# Tail terminator and a two-helix minibinder, one mutation at a time

Our target is the Tail terminator protein, or possibly one domain of it.

Target sequence: MTPLDVSDGIAAYLMDELRKLNETSDVATSPIRVWSGFLPRVDKNEDKRKLCPAVVVHPYSVSDADSSTVGITVLVTTYDEALTKGHVGLYHLLEVVRERLLSDNPVALKYEIKENTVNTTIPDDQPYPQWVGYLEFEVYIPVIRRNLNKIFTDNKVIE

Starting binder, 75 residues: SVRMLRFESPEEEDEFYDERAREALEEVGVDDPTDDEIAEAAFELWFFKIKHGKKYEDLEELVDAFVEVLRRRLQ

Modelled complex:
């Protein structure tokens, strides 16, 4: 289980969950796109509204301590030009994502979020009229064990 | 300052992050970075600016800090 596997798996889960919620909503809304890795570029003839609303699942670290974990960011972004309430859609979508991940841990019955690592942030400095918030948390991955056979025969292998 | 981060168009913004991401990758030893490497680093720099932009007086200071993030990752 690699960092990219974790990122892809959580992105697939969120895509399915957000699609289900959109299909059961009484309110017509734009489809929410979910990406693993990074947000795609804006084509020359398109604007940022076509990329939003979006969720990006991004691995940012791997830690090998008593356990091994992948640091995951779930970035949520919306587009709204309203000066006084343009942020409201972001707060709502971010809370939906937060609730799904926390209540369904282990996510997709496979990706266990490490307790007490979840943090939700809405930065003060927003790229208006785009709005951004994100969750950060750690997900358990299998521990890599030292190869004792290499120690007795060949020691070129790193970790 | 944050005010030095305003762009006149989405294309200008993308070009800025691509250029600075390429330069950052080259500075940390990635010779001739691929388009995918640049796109990922450009996204990370954009997000780094969103997370940390208030901590820096200008874009150059921000980019220098991002270079150090990349350097630590590649060690």
């Amino acid at each position: 289980m690699t960092p990219l596997d974790v990122s892809d798996g959580i992105a697939a889960y969120l895509m399915d969950e957000l699609r289900k919620l959109n299909e059961t909503s009484d309110v017509a809304t734009s489809p929410i796109r979910v990406w693993s890795g990074f947000l795609p570029r804006v084509d020359k003839n398109e604007d940022k509204r076509k990329l939003c609303p979006a969720v990006v699942v991004h691995p940012y670290s791997v830690s090998d301590a008593d356990s091994s974990t992948v640091g995951i960011t779930v970035l949520v972004t919306t587009y709204d030009e309203a000066l006084t309430k343009g942020h409201v859609g972001l707060y709502h979508l971010l809370e939906v994502v937060r609730e799904r991940l926390l209540s369904d841990n282990p996510v997709a019955l496979k990706y266990e979020i490490k307790e007490n690592t979840v943090n939700t942030t809405i930065p003060d400095d927003q790229p208006y009229p785009q709005w951004v918030g994100y969750l950060e948390f750690e997900v358990y991955i299998p521990v890599i064990r030292r190869n004792l056979n290499k120690i007795f025969t060949d020691n070129k292998v790193i970790e | 300052s944050v005010r030095m981060l305003r762009f006149e168009s989405p294309e200008e913004e993308d070009e800025f992050y691509d250029e600075r991401a390429r330069e950052a990758l080259e500075e940390v030893g990635v010779d001739d970075p691929t388009d995918d490497e640049i796109a990922e680093a450009a996204f990370e720099l954009w997000f780094f600016k969103i997370k940390h932009g208030k901590k820096y007086e200008d874009l150059e200071e921000l980019v220098d800090a991002f270079v150090e993030v990349l350097r630590r990752r590649l060690q």

Structures and outcomes here are all computed: "better" and "worse" come from predicted interface scores, not measured affinities, and whether any design really binds is unknown.

## p.Glu40Gln

The first design carries p.Glu40Gln, in the binder's second helix. Predicted affinity hardly moves, so the starting binder stays the working design. Glu40 rests against the target's Phe38, and Gln40 has no steady contact. The pose shifts: binder Ala39 also leaves Phe38, while binder Phe47 gains the target's His58. That exchange may be why the result is level.

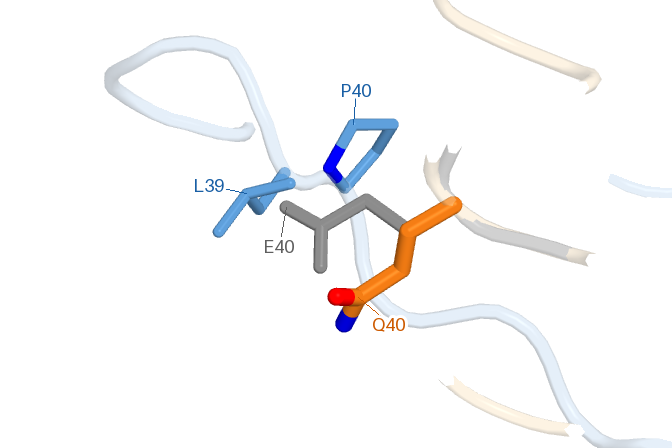
p.Glu40Gln near the target's Leu39 and Pro40, with the old side chain gray, the new one orange and the target's residues blue. Only one of the repeated predictions is pictured each time, with dashes for its possible hydrogen bonds; a bond that most other predictions lack is treated as absent in the text.

## p.Lys51Trp

Further along the same helix comes p.Lys51Trp. Predicted affinity decreases sharply, and the working design is unchanged. Lys51 lies against the target's Tyr134 and forms a salt bridge with its Glu136, both on a strand. Tryptophan carries no charge to answer Glu136, which probably contributes to the drop. The model finds no reliable placement for this design, so Trp51's own contacts can't be read.

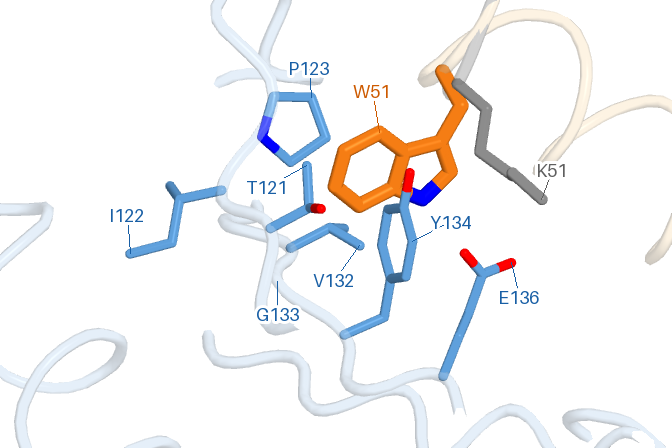
p.Lys51Trp, laid onto the earlier pose, with target residues Thr121, Ile122, Pro123, Val132, Gly133, Tyr134 and Glu136.

## p.Glu13Leu

Now to the first helix, with p.Glu13Leu. Again there is a large decrease in predicted affinity, and the mutation is not kept. Glu13 forms a salt bridge with the target's Lys48. Leucine is uncharged and can't replace that pairing, a likely reason for the loss. Once more, the modelled position is too uncertain to show what Leu13 touches.

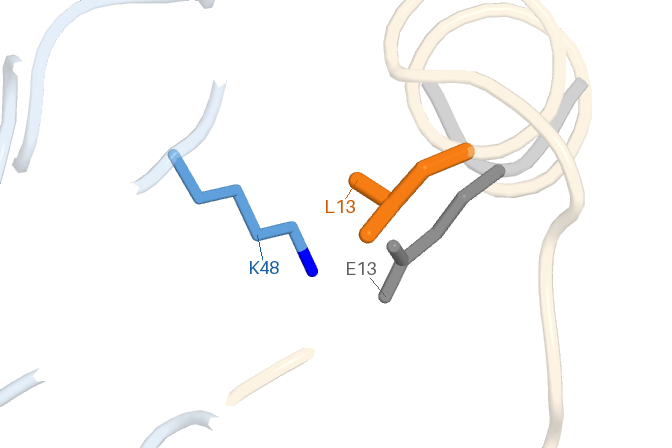
p.Glu13Leu, laid onto the earlier pose, beside the target's Lys48.

## p.Glu13Tyr, p.Trp46Tyr and p.Lys54Arg

Three mutations arrive together: p.Glu13Tyr, p.Trp46Tyr and p.Lys54Arg. Predicted affinity falls a long way, and the working design stands. Before the change, Glu13 pairs with the target's Lys48, Trp46 covers its Leu75 and Val132, and Lys54 forms a salt bridge with Asp124 while resting on Asp125. Tyrosine at 13 gives up a negative charge, which may well hurt, but this design can't divide the blame among the three. Its pose is not dependable either.

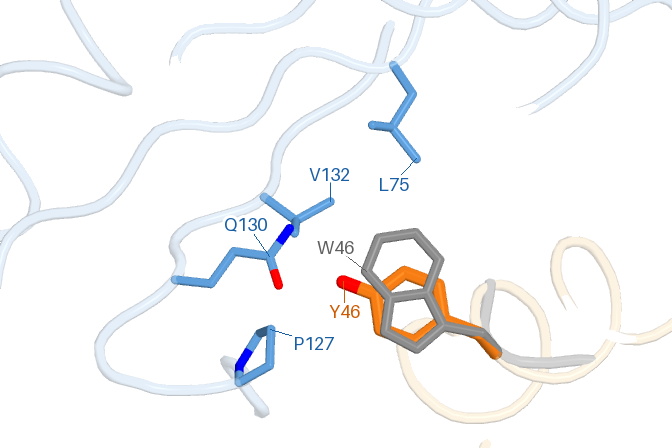
p.Trp46Tyr, laid onto the earlier pose, with target residues Leu75, Pro127, Gln130 and Val132.

## p.Glu40Asp

Back at position 40, the mutation is p.Glu40Asp. Predicted affinity decreases plainly, and the working design remains as it was. Aspartate keeps glutamate's charge but is shorter, so reach toward the target's Phe38 may matter here. That stays tentative, because the model doesn't place this design with confidence.

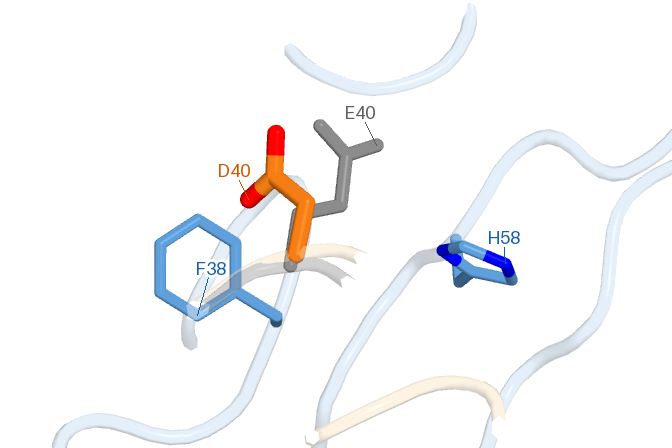
p.Glu40Asp, laid onto the earlier pose, with the target's Phe38 and His58.

## p.Glu11Asp, p.Asp18Ser and p.Ala39Ser

The next design combines p.Glu11Asp and p.Asp18Ser in the first helix with p.Ala39Ser in the second. Predicted affinity is about level, and none of the three is carried forward. Asp18 loses its salt bridge with the target's Arg41, since serine has no charge, and Ser18 only grazes that residue. Ser39 touches Phe38 and Arg41 lightly, and Asp11 brushes Asp43 and Lys44. Binder Phe47 gains His58, which may offset some of the loss.

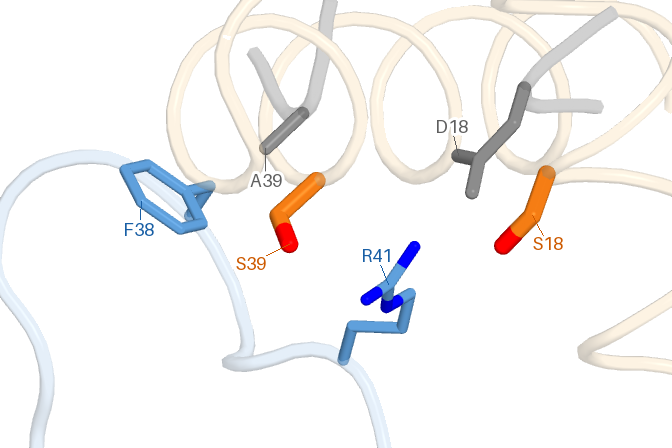
p.Ala39Ser and p.Asp18Ser with the target's Phe38 and Arg41.

## p.Ile50Glu

Here a greasy residue in the second helix becomes an acid: p.Ile50Glu. Predicted affinity drops steeply, and the working design holds its place. Ile50 sits against the target's Pro123, Pro127 and Val132, a largely nonpolar patch. A charged side chain probably suits that patch poorly. No trustworthy pose emerges to show where Glu50 goes.

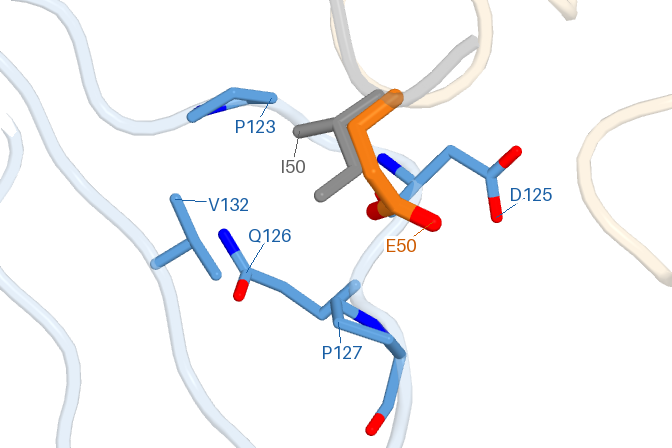
p.Ile50Glu, laid onto the earlier pose, with target residues Pro123, Asp125, Gln126, Pro127 and Val132.

## p.Asp18His, p.Ala42Phe and p.Lys51Arg

Another trio follows: p.Asp18His, p.Ala42Phe and p.Lys51Arg. Predicted affinity decreases greatly, leaving the working design in place. Asp18 pairs with the target's Arg41, Ala42 lightly touches that same arginine, and Lys51 meets Tyr134 and Glu136. Arginine keeps the positive charge at 51, so charge loss there can't explain the result. The larger Phe42 or the loss of Asp18's negative charge might, but the mutations are not separated and the pose is unclear.

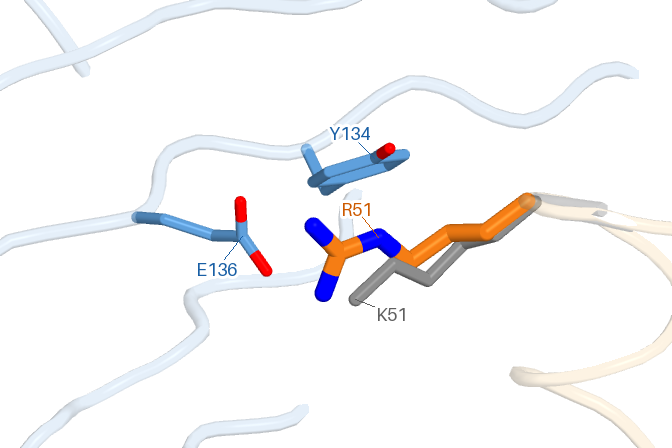
p.Lys51Arg, laid onto the earlier pose, with the target's Tyr134 and Glu136.

## p.Pro10Ala

Near the start of the first helix, we have p.Pro10Ala. Predicted affinity increases, and this becomes the working design. Pro10 has no steady contact with the target, while Ala10 lightly touches Glu46, Asp47 and Lys48. In the binder's leading loop, Arg3 now lies against the target's Asp125. Those opposite charges are compatible, which may help.

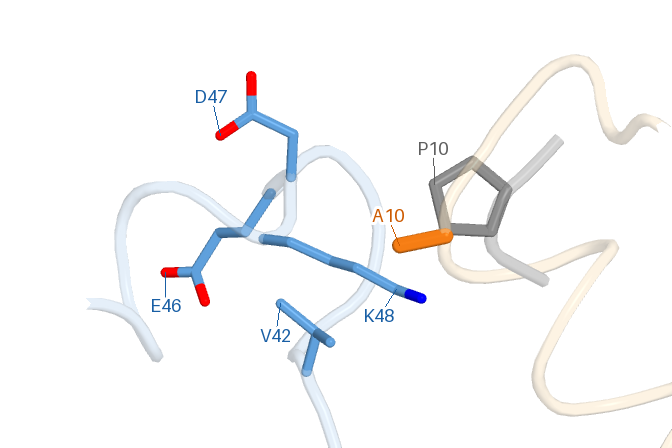
p.Pro10Ala with target residues Val42, Glu46, Asp47 and Lys48.

## p.Glu13Leu, with Ala10 in place

The leucine mutation at 13 returns, p.Glu13Leu, now on the Ala10 background. Predicted affinity again decreases by a large margin, and Glu13 stays. The salt bridge to the target's Lys48 is what the working design has at this position, and leucine still can't supply the charge. As before, the new pose is too doubtful to interpret, but the same loss on two backgrounds strengthens the inference.

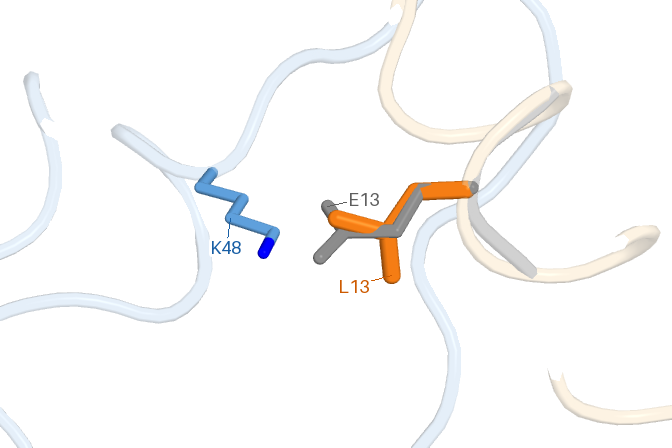
p.Glu13Leu on the Ala10 background, laid onto the earlier pose, beside the target's Lys48.

## p.Trp46Arg

In the middle of the second helix, the mutation is p.Trp46Arg. Predicted affinity falls heavily, and the working design keeps its tryptophan. Trp46 covers the target's Leu75 and Val132, two nonpolar strand residues. Arginine puts a positive charge where a broad aromatic ring had been, a plausible reason for the fall. Its actual contacts remain unresolved.

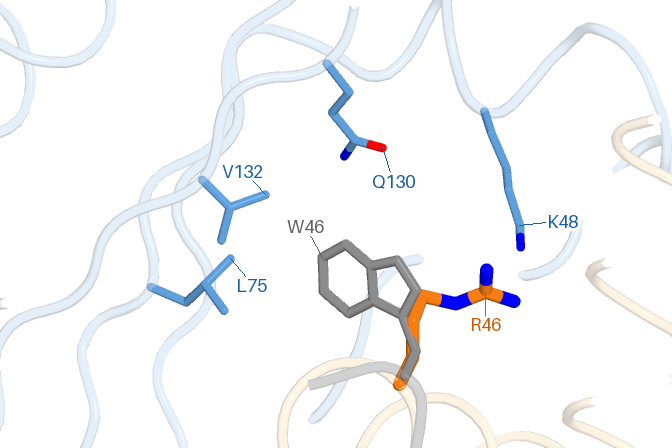
p.Trp46Arg with target residues Lys48, Leu75, Gln130 and Val132.

## p.Glu11Trp

Position 11, in the first helix, now takes a much bigger side chain: p.Glu11Trp. Predicted affinity stays about the same, and the mutation is not adopted. Glu11 only skims the target's Lys44, whereas Trp11 rests firmly on it. The extra contact brings no clear predicted gain, and the contacts don't say why.

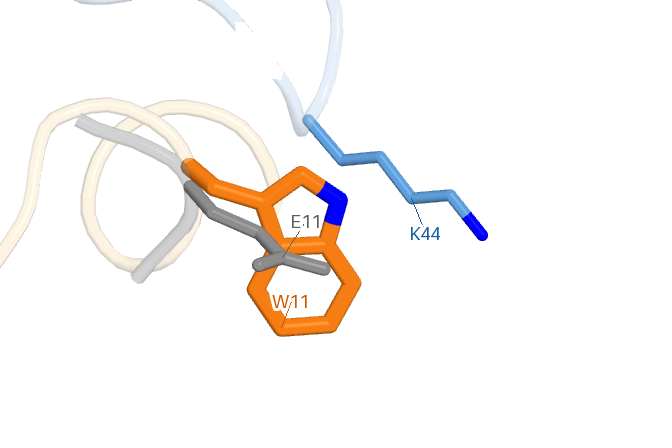
p.Glu11Trp beside the target's Lys44.

## p.Glu11Ala

The same position then goes small, with p.Glu11Ala. Predicted affinity is again nearly flat, so Glu11 remains. Ala11 has no steady contact with the target, and even the light touch on Lys44 is gone. Since a large ring and a tiny side chain both leave the prediction level, this site probably matters little.

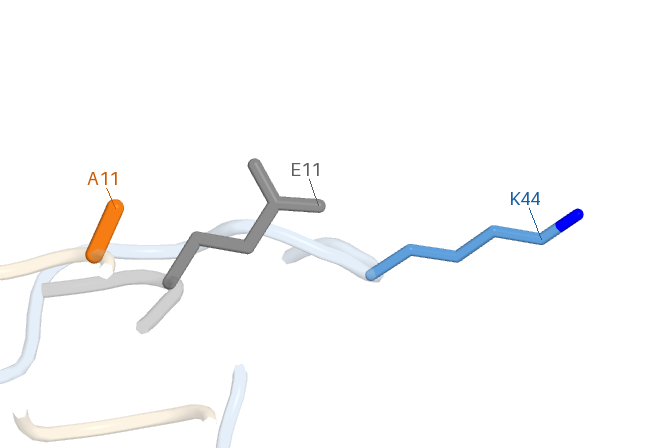
p.Glu11Ala beside the target's Lys44.

## p.Glu40Asn

Position 40 comes round again, this time as p.Glu40Asn. Predicted affinity decreases, and the working design retains Glu40. Asn40 still lies against the target's Phe38, just as Glu40 does, so the listed contact doesn't explain the loss. Asparagine is shorter than glutamate, as aspartate is, which hints that length counts here.

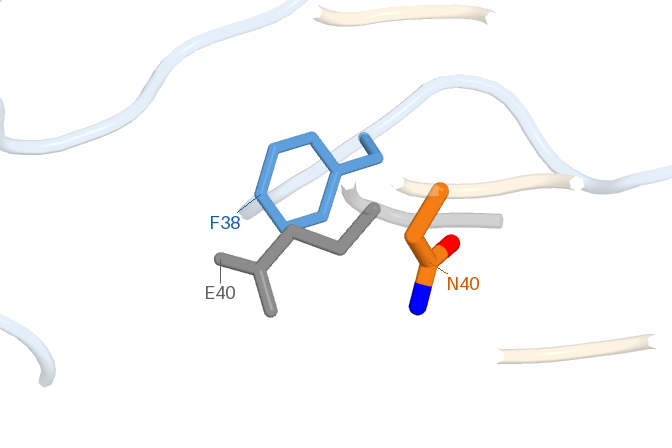
p.Glu40Asn beside the target's Phe38.

## p.Ala10Val, p.Glu13Ser and p.Asp14Glu

Three first-helix mutations come as a set: p.Ala10Val, p.Glu13Ser and p.Asp14Glu. Predicted affinity plunges, and all three are left behind. Ala10 touches the target's Glu46, Asp47 and Lys48 lightly, Glu13 pairs with Lys48, and Asp14 grazes Arg41 and Val42. Serine's missing charge at 13 is a likely contributor, though the set hides each share. The model gives no firm pose.

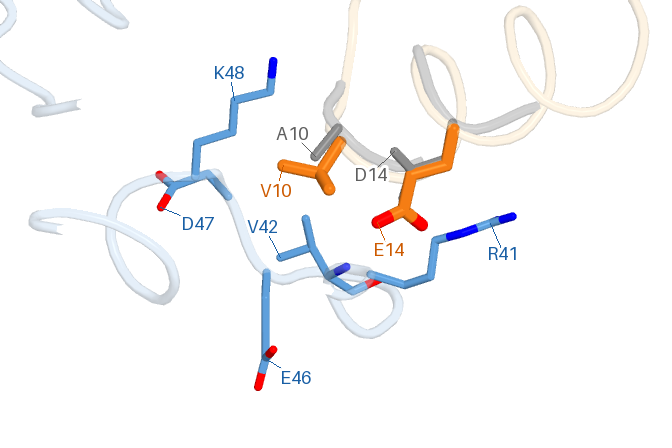
p.Ala10Val and p.Asp14Glu, laid onto the earlier pose, with target residues Arg41, Val42, Glu46, Asp47 and Lys48.

## p.Phe47Leu

In the second helix, p.Phe47Leu trades an aromatic ring for a smaller greasy side chain. Predicted affinity increases, and Leu47 joins the working design. Phe47 spans the target's Thr73, Leu75 and Tyr134; Leu47 meets His58 instead. Nearby, binder Phe43 gains His58 and Leu75, and Glu44 gains Phe38, although Ile50 loses Pro123. The smaller side chain may leave its neighbors more room.

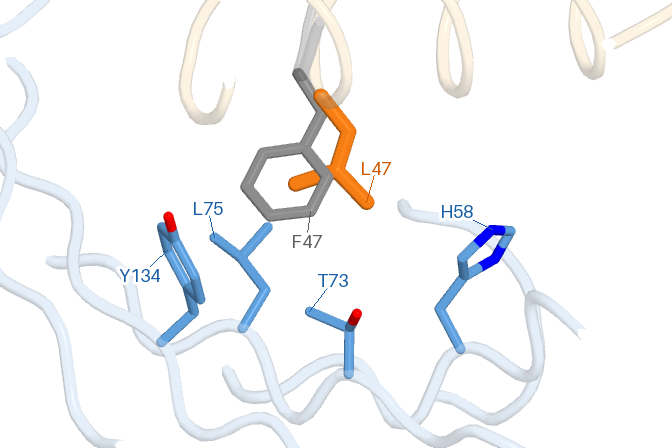
p.Phe47Leu with target residues His58, Thr73, Leu75 and Tyr134.

## p.Glu8Ala, p.Glu40Gln and p.Lys49Gln

This design joins p.Glu8Ala in the leading loop to p.Glu40Gln and p.Lys49Gln in the second helix. Predicted affinity increases strongly, and all three enter the working design. Position 8 has no steady contact before or after, and Gln40 keeps Glu40's place on the target's Phe38. Gln49 gives up a salt bridge with Asp125, and Ala10 loses Lys48. Meanwhile, binder Met4 gains Asp125, Gln126 and Pro127; its nonpolar side chain suits the proline, which may help. The credit belongs to the set.

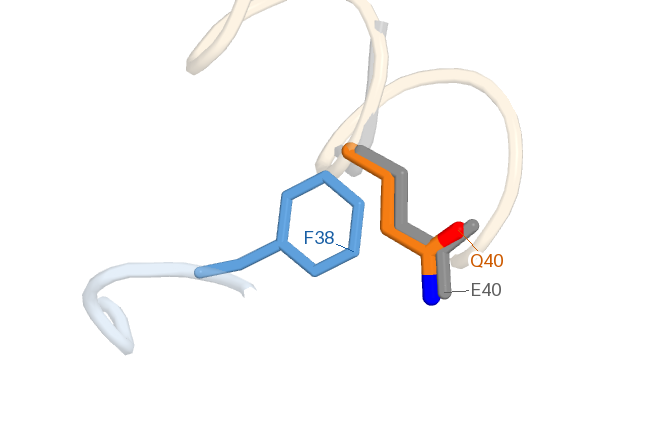
p.Glu40Gln beside the target's Phe38.

## The best design

That last design is the best overall, with a large predicted gain over the start. It carries p.Glu8Ala, p.Pro10Ala, p.Glu40Gln, p.Phe47Leu and p.Lys49Gln.

Final binder: SVRMLRFASAEEEDEFYDERAREALEEVGVDDPTDDEIAQAAFELWLFQIKHGKKYEDLEELVDAFVEVLRRRLQ

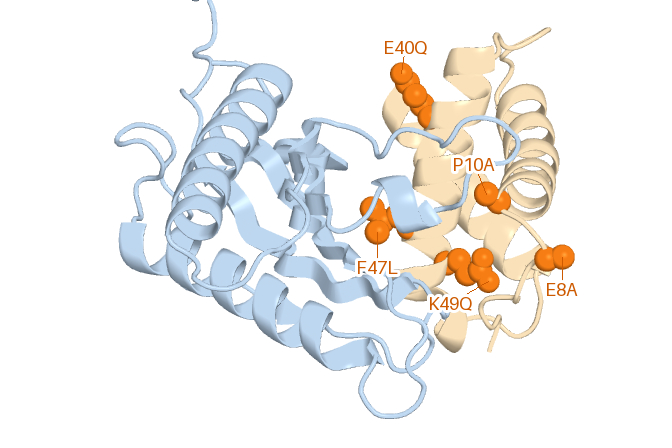
The whole final complex, with the target pale blue, the binder pale orange and the side chains that differ from the start shown as orange spheres.

## What this target wants from a binder

The predictions favor a greasy center edged with matched charges. In the second helix, keep a broad aromatic at 46 over the target's Leu75 and Val132, and a nonpolar residue at 50; a charge at either costs dearly. At 47, leucine is favored over phenylalanine. Phe43 also reaches this center, but is never tested.

Around it, position 13 needs a negative charge for the target's Lys48: every replacement without one does badly, twice as a single mutation. Lys51 answers Glu136, and tryptophan there is costly; arginine remains unsettled, having been tried only in company. Asp14 and Asp18 both pair with Arg41 in the final model, yet serine at 18 is tolerated within a trio. Lys54 pairs with Asp124, but is never tested alone.

At 40, favor the length of glutamate or glutamine over aspartate or asparagine. At 10, alanine is preferred to proline, with valine unresolved. Position 11 looks permissive. In the leading loop, Arg3 and Met4 meet Asp125 in the final model and deserve protection, though neither has been mutated.